# A minibinder against an ASCH domain protein

The target was an ASCH domain-containing protein from a marine sediment metagenome. Its binding site consisted mainly of β-strands and neighbouring loops, where exposed backbone lay among hydrophobic and charged side chains. All structures and binding effects described here were computed, and none were measured.

Target sequence: MCATAFSVSPILRLKRSSQSGNKVMTAAWQTVYSQNQAYAWIFGSGRIDLTNMAAGDSIEIRVSSRQIAGGAYAIEDMMDYDDAQPTNKQKVTIGSFIDTFGVIVEMRQTAVAVALLTLYCEFSDAIR

Starting binder, 63 residues: GEYELEFTFEGRDYLLVYDDDERTATVYSDGEEWSFNVMVGRVDIEEALQRIKNAFIIFYLLQ

Predicted complex (target, then binder):
Amino acid sequence: MCATAFSVSPILRLKRSSQSGNKVMTAAWQTVYSQNQAYAWIFGSGRIDLTNMAAGDSIEIRVSSRQIAGGAYAIEDMMDYDDAQPTNKQKVTIGSFIDTFGVIVEMRQTAVAVALLTLYCEFSDAIR
Amino acid sequence: GEYELEFTFEGRDYLLVYDDDERTATVYSDGEEWSFNVMVGRVDIEEALQRIKNAFIIFYLLQ
Repeated sequence: MCATAFSVSPILRLKRSSQSGNKVMTAAWQTVYSQNQAYAWIFGSGRIDLTNMAAGDSIEIRVSSRQIAGGAYAIEDMMDYDDAQPTNKQKVTIGSFIDTFGVIVEMRQTAVAVALLTLYCEFSDAIR
Repeated sequence: GEYELEFTFEGRDYLLVYDDDERTATVYSDGEEWSFNVMVGRVDIEEALQRIKNAFIIFYLLQ
């Protein structure tokens, strides 16, 4: 039921978030996407392009959400990616969250080969 | 391990293969193939597969 309703009705209202774009990495956690609402909404997905990573680079990505309006955030997932990514696996896709009250996506660079990276991030959501 | 989910979207059949050790997914349909890393959280495998499927539909099929 949830998956079917999600796949049909909510997807028709999804649009590319204006928070999408190139993000300059730093050593500290930086927010690359943040959407909070007093009502339940849909985080459609995120797609982070790691193409620019080279040997000696390390990137961490952290996704947090909350399922109660005004509530505390909890980490949903955290992953680290090291070195140049295989050509066929340079994208990171963040799974959808249905009926969420907030989503935060954060990134940091924990190892630097030559210079801090700029990485393209794309997000889709359905907010009122 | 590897886990599979078959689904149909707009009359076309897809096979999603999720590797929860590597945290990667591959989707196959009619000789086409998409492959990517995934972040789906600490959820059971059935929920992870649904989250990946929905994200795939959004970014790879509805564009």

In the starting model, the binder's fourth strand paired with the target's backbone at Lys91, Thr93 and Gly95. The loop after that strand met target Asp77, and the binder's helix lay across the target segment from Gly44 to Arg47. Each variant was made from, and compared with, the best design so far, called the template. All mutations were in the binder.

## The pairing strand and the helix

The variant Phe36Gln + Val38Leu had far lower predicted affinity than the template. Both new side chains in the fourth strand packed on target Thr93, and Gln36 also hydrogen-bonded to it. However, binder Asn37, between them, lost its hydrogen bond to the backbone of target Lys91. The new contacts may have come at the expense of the strand's fit.

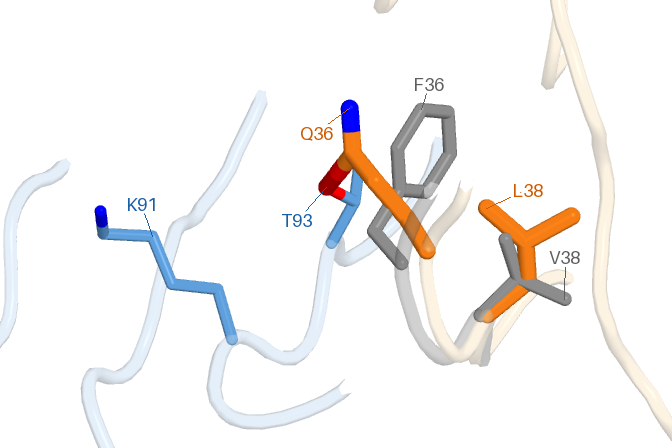
Phe36Gln + Val38Leu beside target Lys91 and Thr93, with old side chains in gray, new ones in orange and target residues in blue. Here and below, any dashes link polar atoms that lie close in one sampled model; the text goes by what most predictions agree on, which may be fewer bonds.

When Phe36Val + Leu62Glu was introduced, the predicted verdict was impaired binding. Valine only grazed target Thr93, where the larger ring had packed, and Glu62, near the binder's C-terminus, gave up a faint contact with target Ile11. Binder Asn37 again lost its bond to target Lys91. Reduced hydrophobic contact at either position could have contributed.

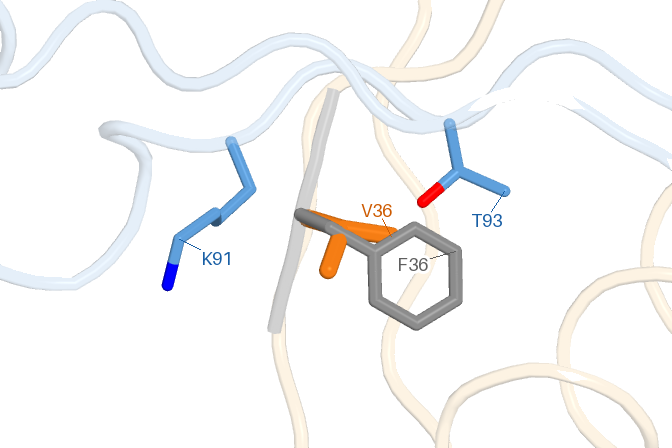
Phe36Val beside target Lys91 and Thr93.

The sequence containing Ala55Leu + Phe59Val was predicted to bind about as tightly as the template, which was retained. In the helix, Phe59 had covered target residues Ser45 to Arg47 and Glu122 to Ser124, whereas valine packed only on Arg47 and Thr93. Leu55 rested on target Thr93, Ile94 and Gly95, which alanine had merely brushed. Gains and losses may have cancelled.

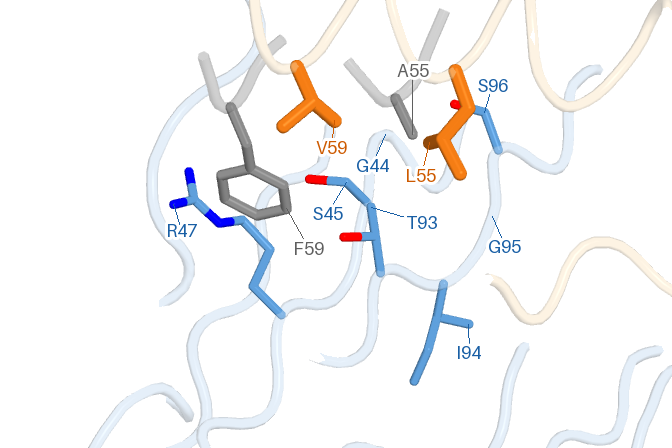
Ala55Leu + Phe59Val among target Ser45, Arg47, Thr93, Ile94 and Gly95.

With Ala55Arg + Phe59Gln, computed affinity fell sharply. Arg55 hydrogen-bonded to target Ser45 and the Ile94 backbone, while Gln59 bonded to target Thr93 but lost most of the ring's packing. Enclosing polar groups costs them their bonds to water, and the new bonds perhaps failed to repay that cost.

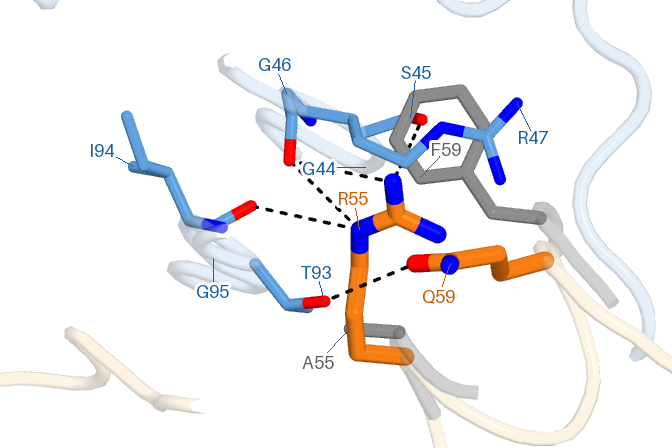
Ala55Arg + Phe59Gln among target Ser45, Arg47, Thr93 and Ile94.

Introducing Gln50Asn + Leu62Tyr brought no clear change in predicted binding, and the template stood. Asn50, in the helix, lost a marginal contact with target Ala3. Tyr62 packed on target Ile11, which leucine had only skimmed, and binder Tyr60 gained a hydrogen bond to target Thr93. These additions gave no evident net benefit.

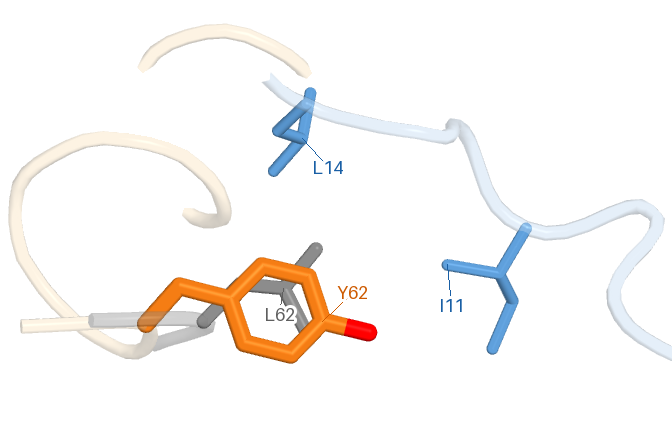
Leu62Tyr beside target Ile11 and Leu14.

## The strand and its adjoining loop

The sequence containing Arg23Ile + Gly41Tyr was predicted to bind much more loosely. Ile23, in the third strand, still packed on target Met79 but could not replace arginine's salt bridge to Asp77. In the loop, Tyr41 kept glycine's backbone bond to target Asp77 and added packing on residues including Val63, Glu76 and Phe97. The lost charge pair, or strain from replacing a flexible glycine, may have outweighed that packing.

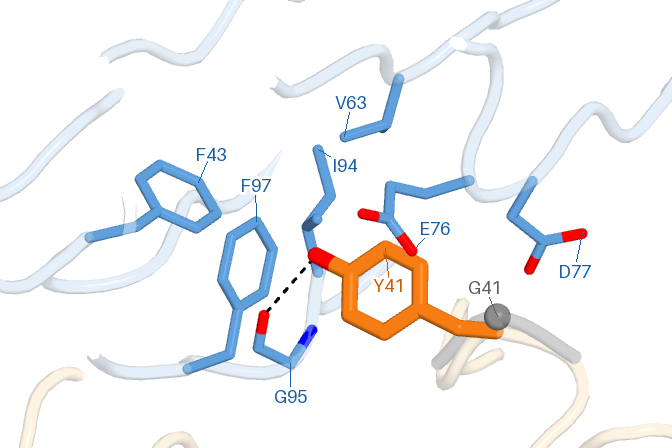
Gly41Tyr among target Val63, Glu76, Asp77 and Phe97.

The variant Asn37Gln + Val40Ala had higher predicted affinity and became the template. Gln37 preserved the backbone pairing with target Lys91 and Thr93 and the packing on Tyr81 and Val92. Longer by a methylene group, it also hydrogen-bonded to target Gln85 and packed on Lys89, although binder Glu22 lost its salt bridge to that lysine. Ala40 kept valine's backbone bond to target Asp77. Glutamine's reach was a plausible cause, but the mutations were not tested separately.

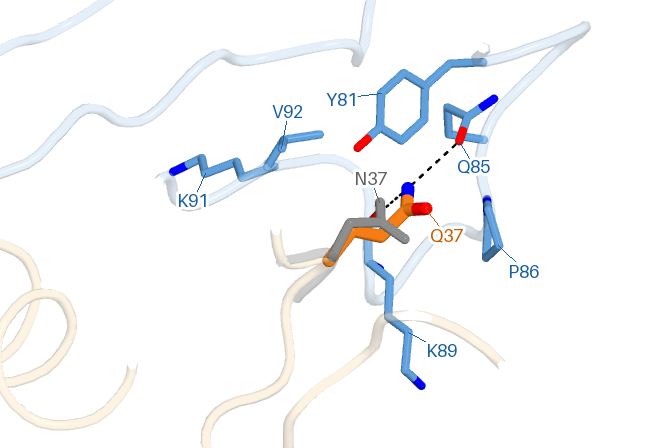
Asn37Gln among target Tyr81, Gln85, Lys89, Lys91 and Val92.

When Gln37Glu + Gly41Tyr was introduced, the predicted verdict was severe impairment. Glu37 packed much as glutamine had, but lost the hydrogen bonds to target Gln85 and the Lys89 backbone. A carboxylate cannot donate hydrogen bonds as an amide does, which may explain their loss. Tyr41 now scarcely reached target Asp77, and the backbone bond made by glycine was gone.

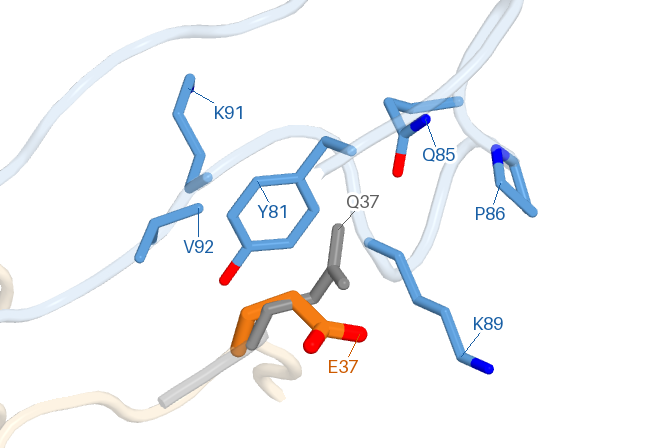
Gln37Glu among target Tyr81, Gln85, Lys89 and Val92.

The sequence containing Gln37Leu + Met39Gln bound far more loosely in the prediction, and its position on the target shifted. Leu37 retained packing but had no polar group for target Gln85 or Lys89. Further along the strand, Met39 had nestled among target Ile61, Asp77, Met78, Met79 and Val92. Gln39 bonded to target Tyr81 and the Ile61 backbone but lost contact with Met78 and Val92. The pair apparently put nonpolar and polar groups each where the other was better suited.

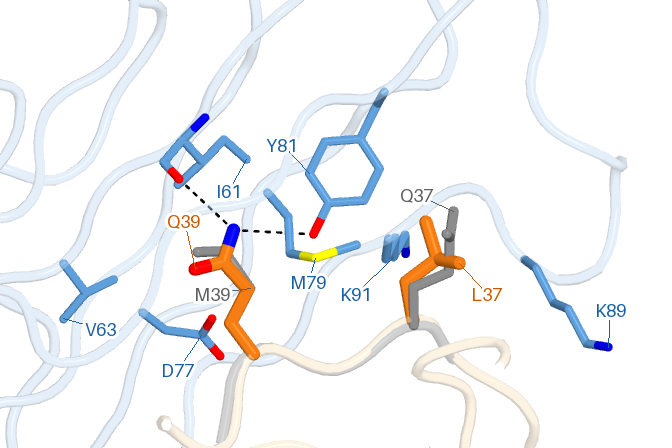
Gln37Leu + Met39Gln among target Ile61, Asp77, Met79, Tyr81 and Lys89.

With Ala40His + Arg51Asn, computed affinity roughly matched that of the template, which was kept. His40 maintained the backbone bond to target Asp77, an interaction that needs no particular side chain. Asn51, in the helix, gave up arginine's salt bridge to target Glu76 and its packing on Phe97, while binder Arg42 gained contacts with target Ile75 and Glu76. The salt bridge thus seemed dispensable, or at least replaceable.

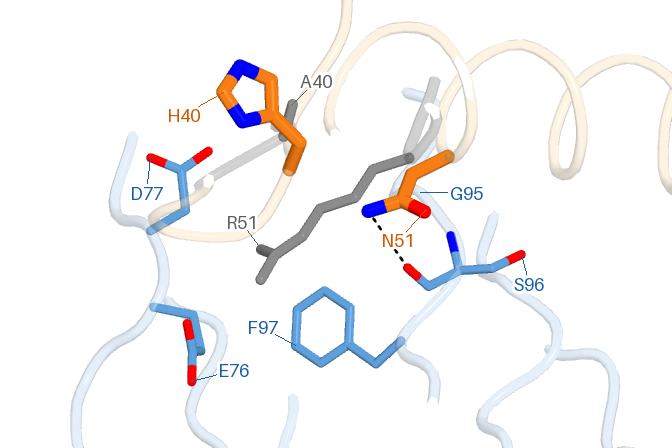
Ala40His + Arg51Asn near target Glu76, Asp77, Ser96 and Phe97.

Introducing Arg42Pro + Ala55Pro impaired predicted binding. Binder Arg42 had formed a backbone hydrogen bond from the loop to target Glu76, and proline, which has no amide hydrogen, made only glancing contact there. Pro55 packed on target Ser45 and Thr93 instead of Gly95. Proline also tends to distort helices, so either mutation could have been responsible.

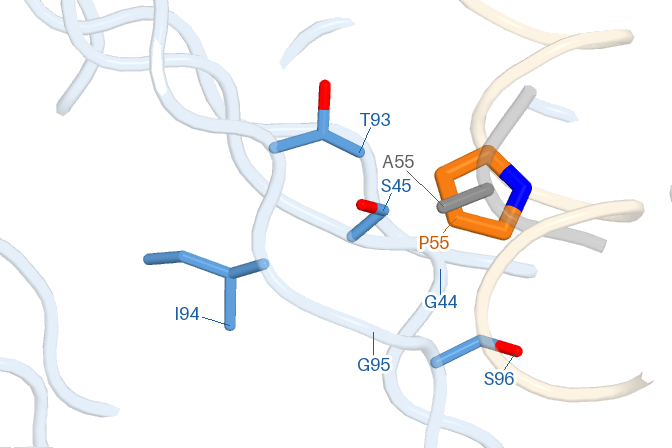
Ala55Pro near target Ser45, Thr93 and Gly95.

The sequence containing Arg23Trp + Gln37Asp was predicted to bind much more loosely, and no reliable model of the complex emerged. Its contacts therefore could not be read. On chemical grounds, tryptophan could not supply the salt bridge to target Asp77, and aspartate lacked both the length and the amide with which glutamine had engaged target Gln85.

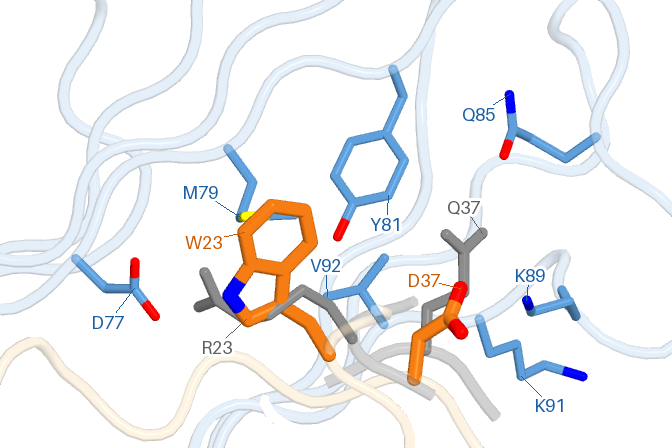
Arg23Trp + Gln37Asp near target Asp77, Met79, Tyr81, Gln85 and Lys89.

## The helix face and the margins of the site

The variant Thr26Ser + Phe59Asn had increased predicted affinity and became the template. Position 26, in the third strand, made no lasting target contact before or after. Asn59 gave up the ring's broad packing but kept contact with target Arg47 and formed hydrogen bonds to Ser45 and the Gly46 backbone. The short amide seemed to fit this polar patch, whereas the longer Gln59 had bonded to target Thr93. An indirect contribution from Ser26 could not be excluded.

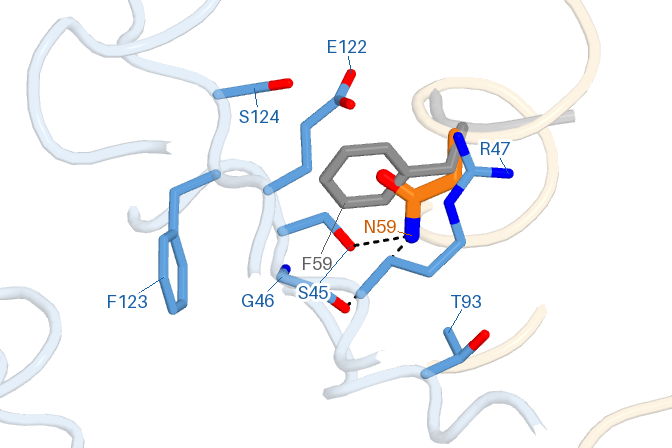
Phe59Asn beside target Ser45, Gly46, Arg47 and Ser124.

When Ser35Asp + Asp44Ser was introduced, the predicted verdict was improved binding, and this variant became the template. Asp35, in the fourth strand, packed on target Lys89 as serine had, and binder position 44, in the loop, still had no steady target contact. Binder Ala55 gained packing on target Ser45. The contacts did not readily explain the improvement. Moving a negative charge toward the lysine may have helped, although no salt bridge appeared.

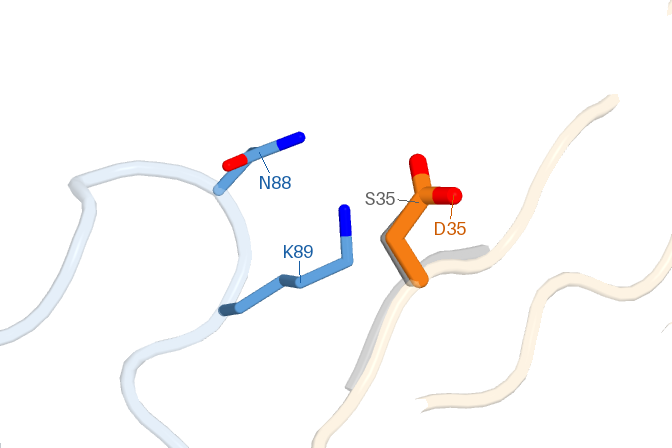
Ser35Asp beside target Asn88 and Lys89.

## The hydrophobic pocket and its flanks

The sequence containing Met39Tyr + Tyr60Phe was predicted to bind far more loosely, with no dependable placement on the target. In the template, Tyr60 had only brushed the target from the helix, while Met39 lay among target Ile61, Met78, Met79 and Val92. A rigid ring may not have fitted where flexible methionine had, but there were no contacts to confirm this.

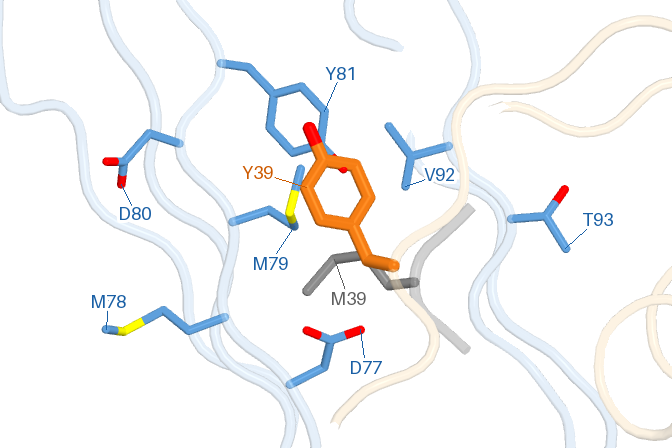
Met39Tyr, with the variant laid onto the template's pose, near target Asp77, Met79, Tyr81 and Val92.

With Gln37Asn + Gly41Met, computed affinity dropped steeply. Asn37 kept the strand pairing but lost the packing on target Tyr81 and the bonds to Gln85 and the Lys89 backbone. Met41 kept the backbone bond to target Asp77, yet binder Met39 no longer paired with target Gly95, and contacts around target Lys89 were rearranged. Since the starting design had accommodated Asn37, crowding at position 41 probably added to the loss.

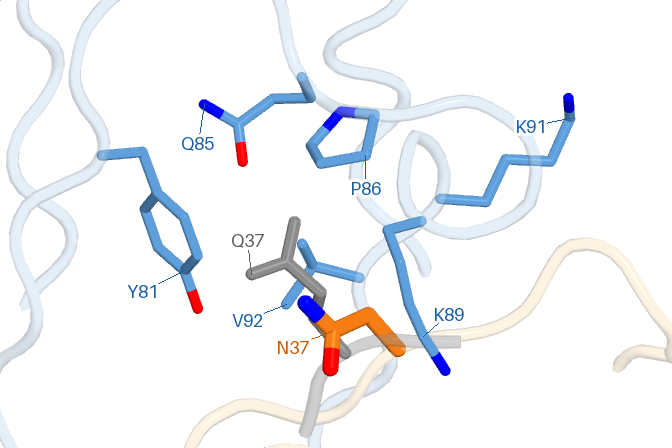
Gln37Asn among target Tyr81, Gln85, Lys89 and Val92.

Introducing Phe36Tyr + Leu62Met impaired predicted binding. Tyr36 packed on target Thr93 as phenylalanine had, with no hydrogen bond to the target from its added hydroxyl. Met62 exchanged a faint contact with target Ile11 for an equally faint one with Leu12. These small differences left the decline unexplained.

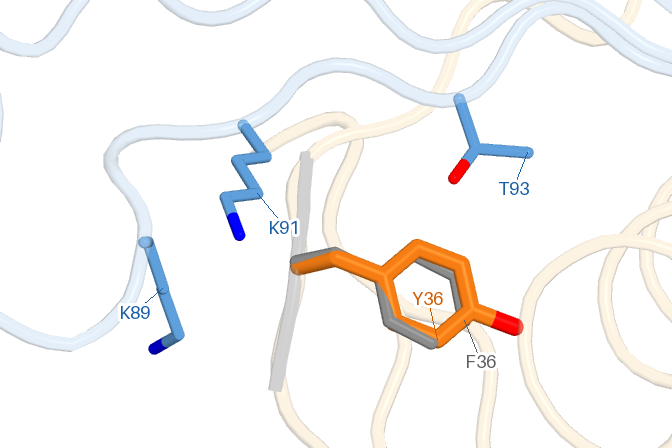
Phe36Tyr beside target Lys89, Lys91 and Thr93.

## The assembled interface

The best design carried Asn37Gln + Val40Ala, Thr26Ser + Phe59Asn and Ser35Asp + Asp44Ser. It was predicted to bind far better than the starting binder, and its interface was modelled with confidence.

Final binder sequence: GEYELEFTFEGRDYLLVYDDDERTASVYSDGEEWDFQVMAGRVSIEEALQRIKNAFIINYLLQ

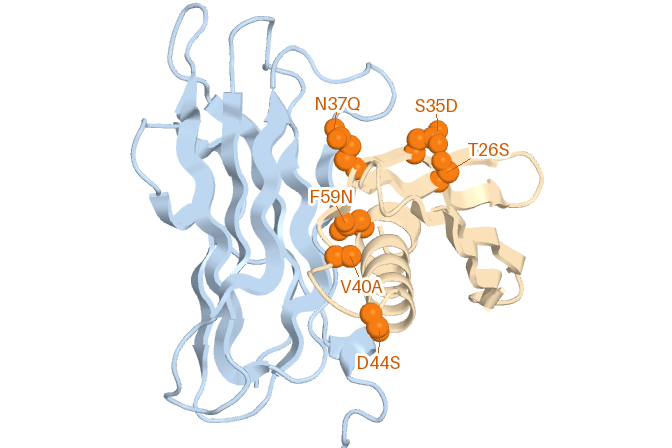
The whole final complex, with the target in pale blue, the binder in pale orange and side chains that differ from the start as orange spheres.

## What the target wants from a binder

Because mutations came in pairs, preferences at single positions remained inferences. The predictions favored a binder strand paired with the target's backbone at Lys91, Thr93 and Gly95. On that strand they favored glutamine at 37 to reach target Gln85 and Lys89, flexible, hydrophobic methionine at 39 for the pocket around target Ile61 and Val92, and phenylalanine at 36 against target Thr93. Aspartate at 35 was compatible with target Lys89.

Near target Glu76 and Asp77, they favored binder Arg23 for its salt bridge and a loop able to bond through its backbone, with glycine at 41. In the helix, they favored asparagine at 59 for target Ser45 to Arg47, with alanine or possibly leucine at 55, and binder Ile58 packed on target Leu14. Binder positions 40 and 51 appeared more tolerant.

The predictions disfavored variants with acidic or purely hydrophobic residues at 37, glutamine or tyrosine at 39, bulk at 41, no positive charge at 23, arginine at 55 with glutamine at 59, or prolines at 42 and 55. Added packing and hydrogen bonds did not by themselves improve predicted binding, and the favored changes all left the strand pairing intact.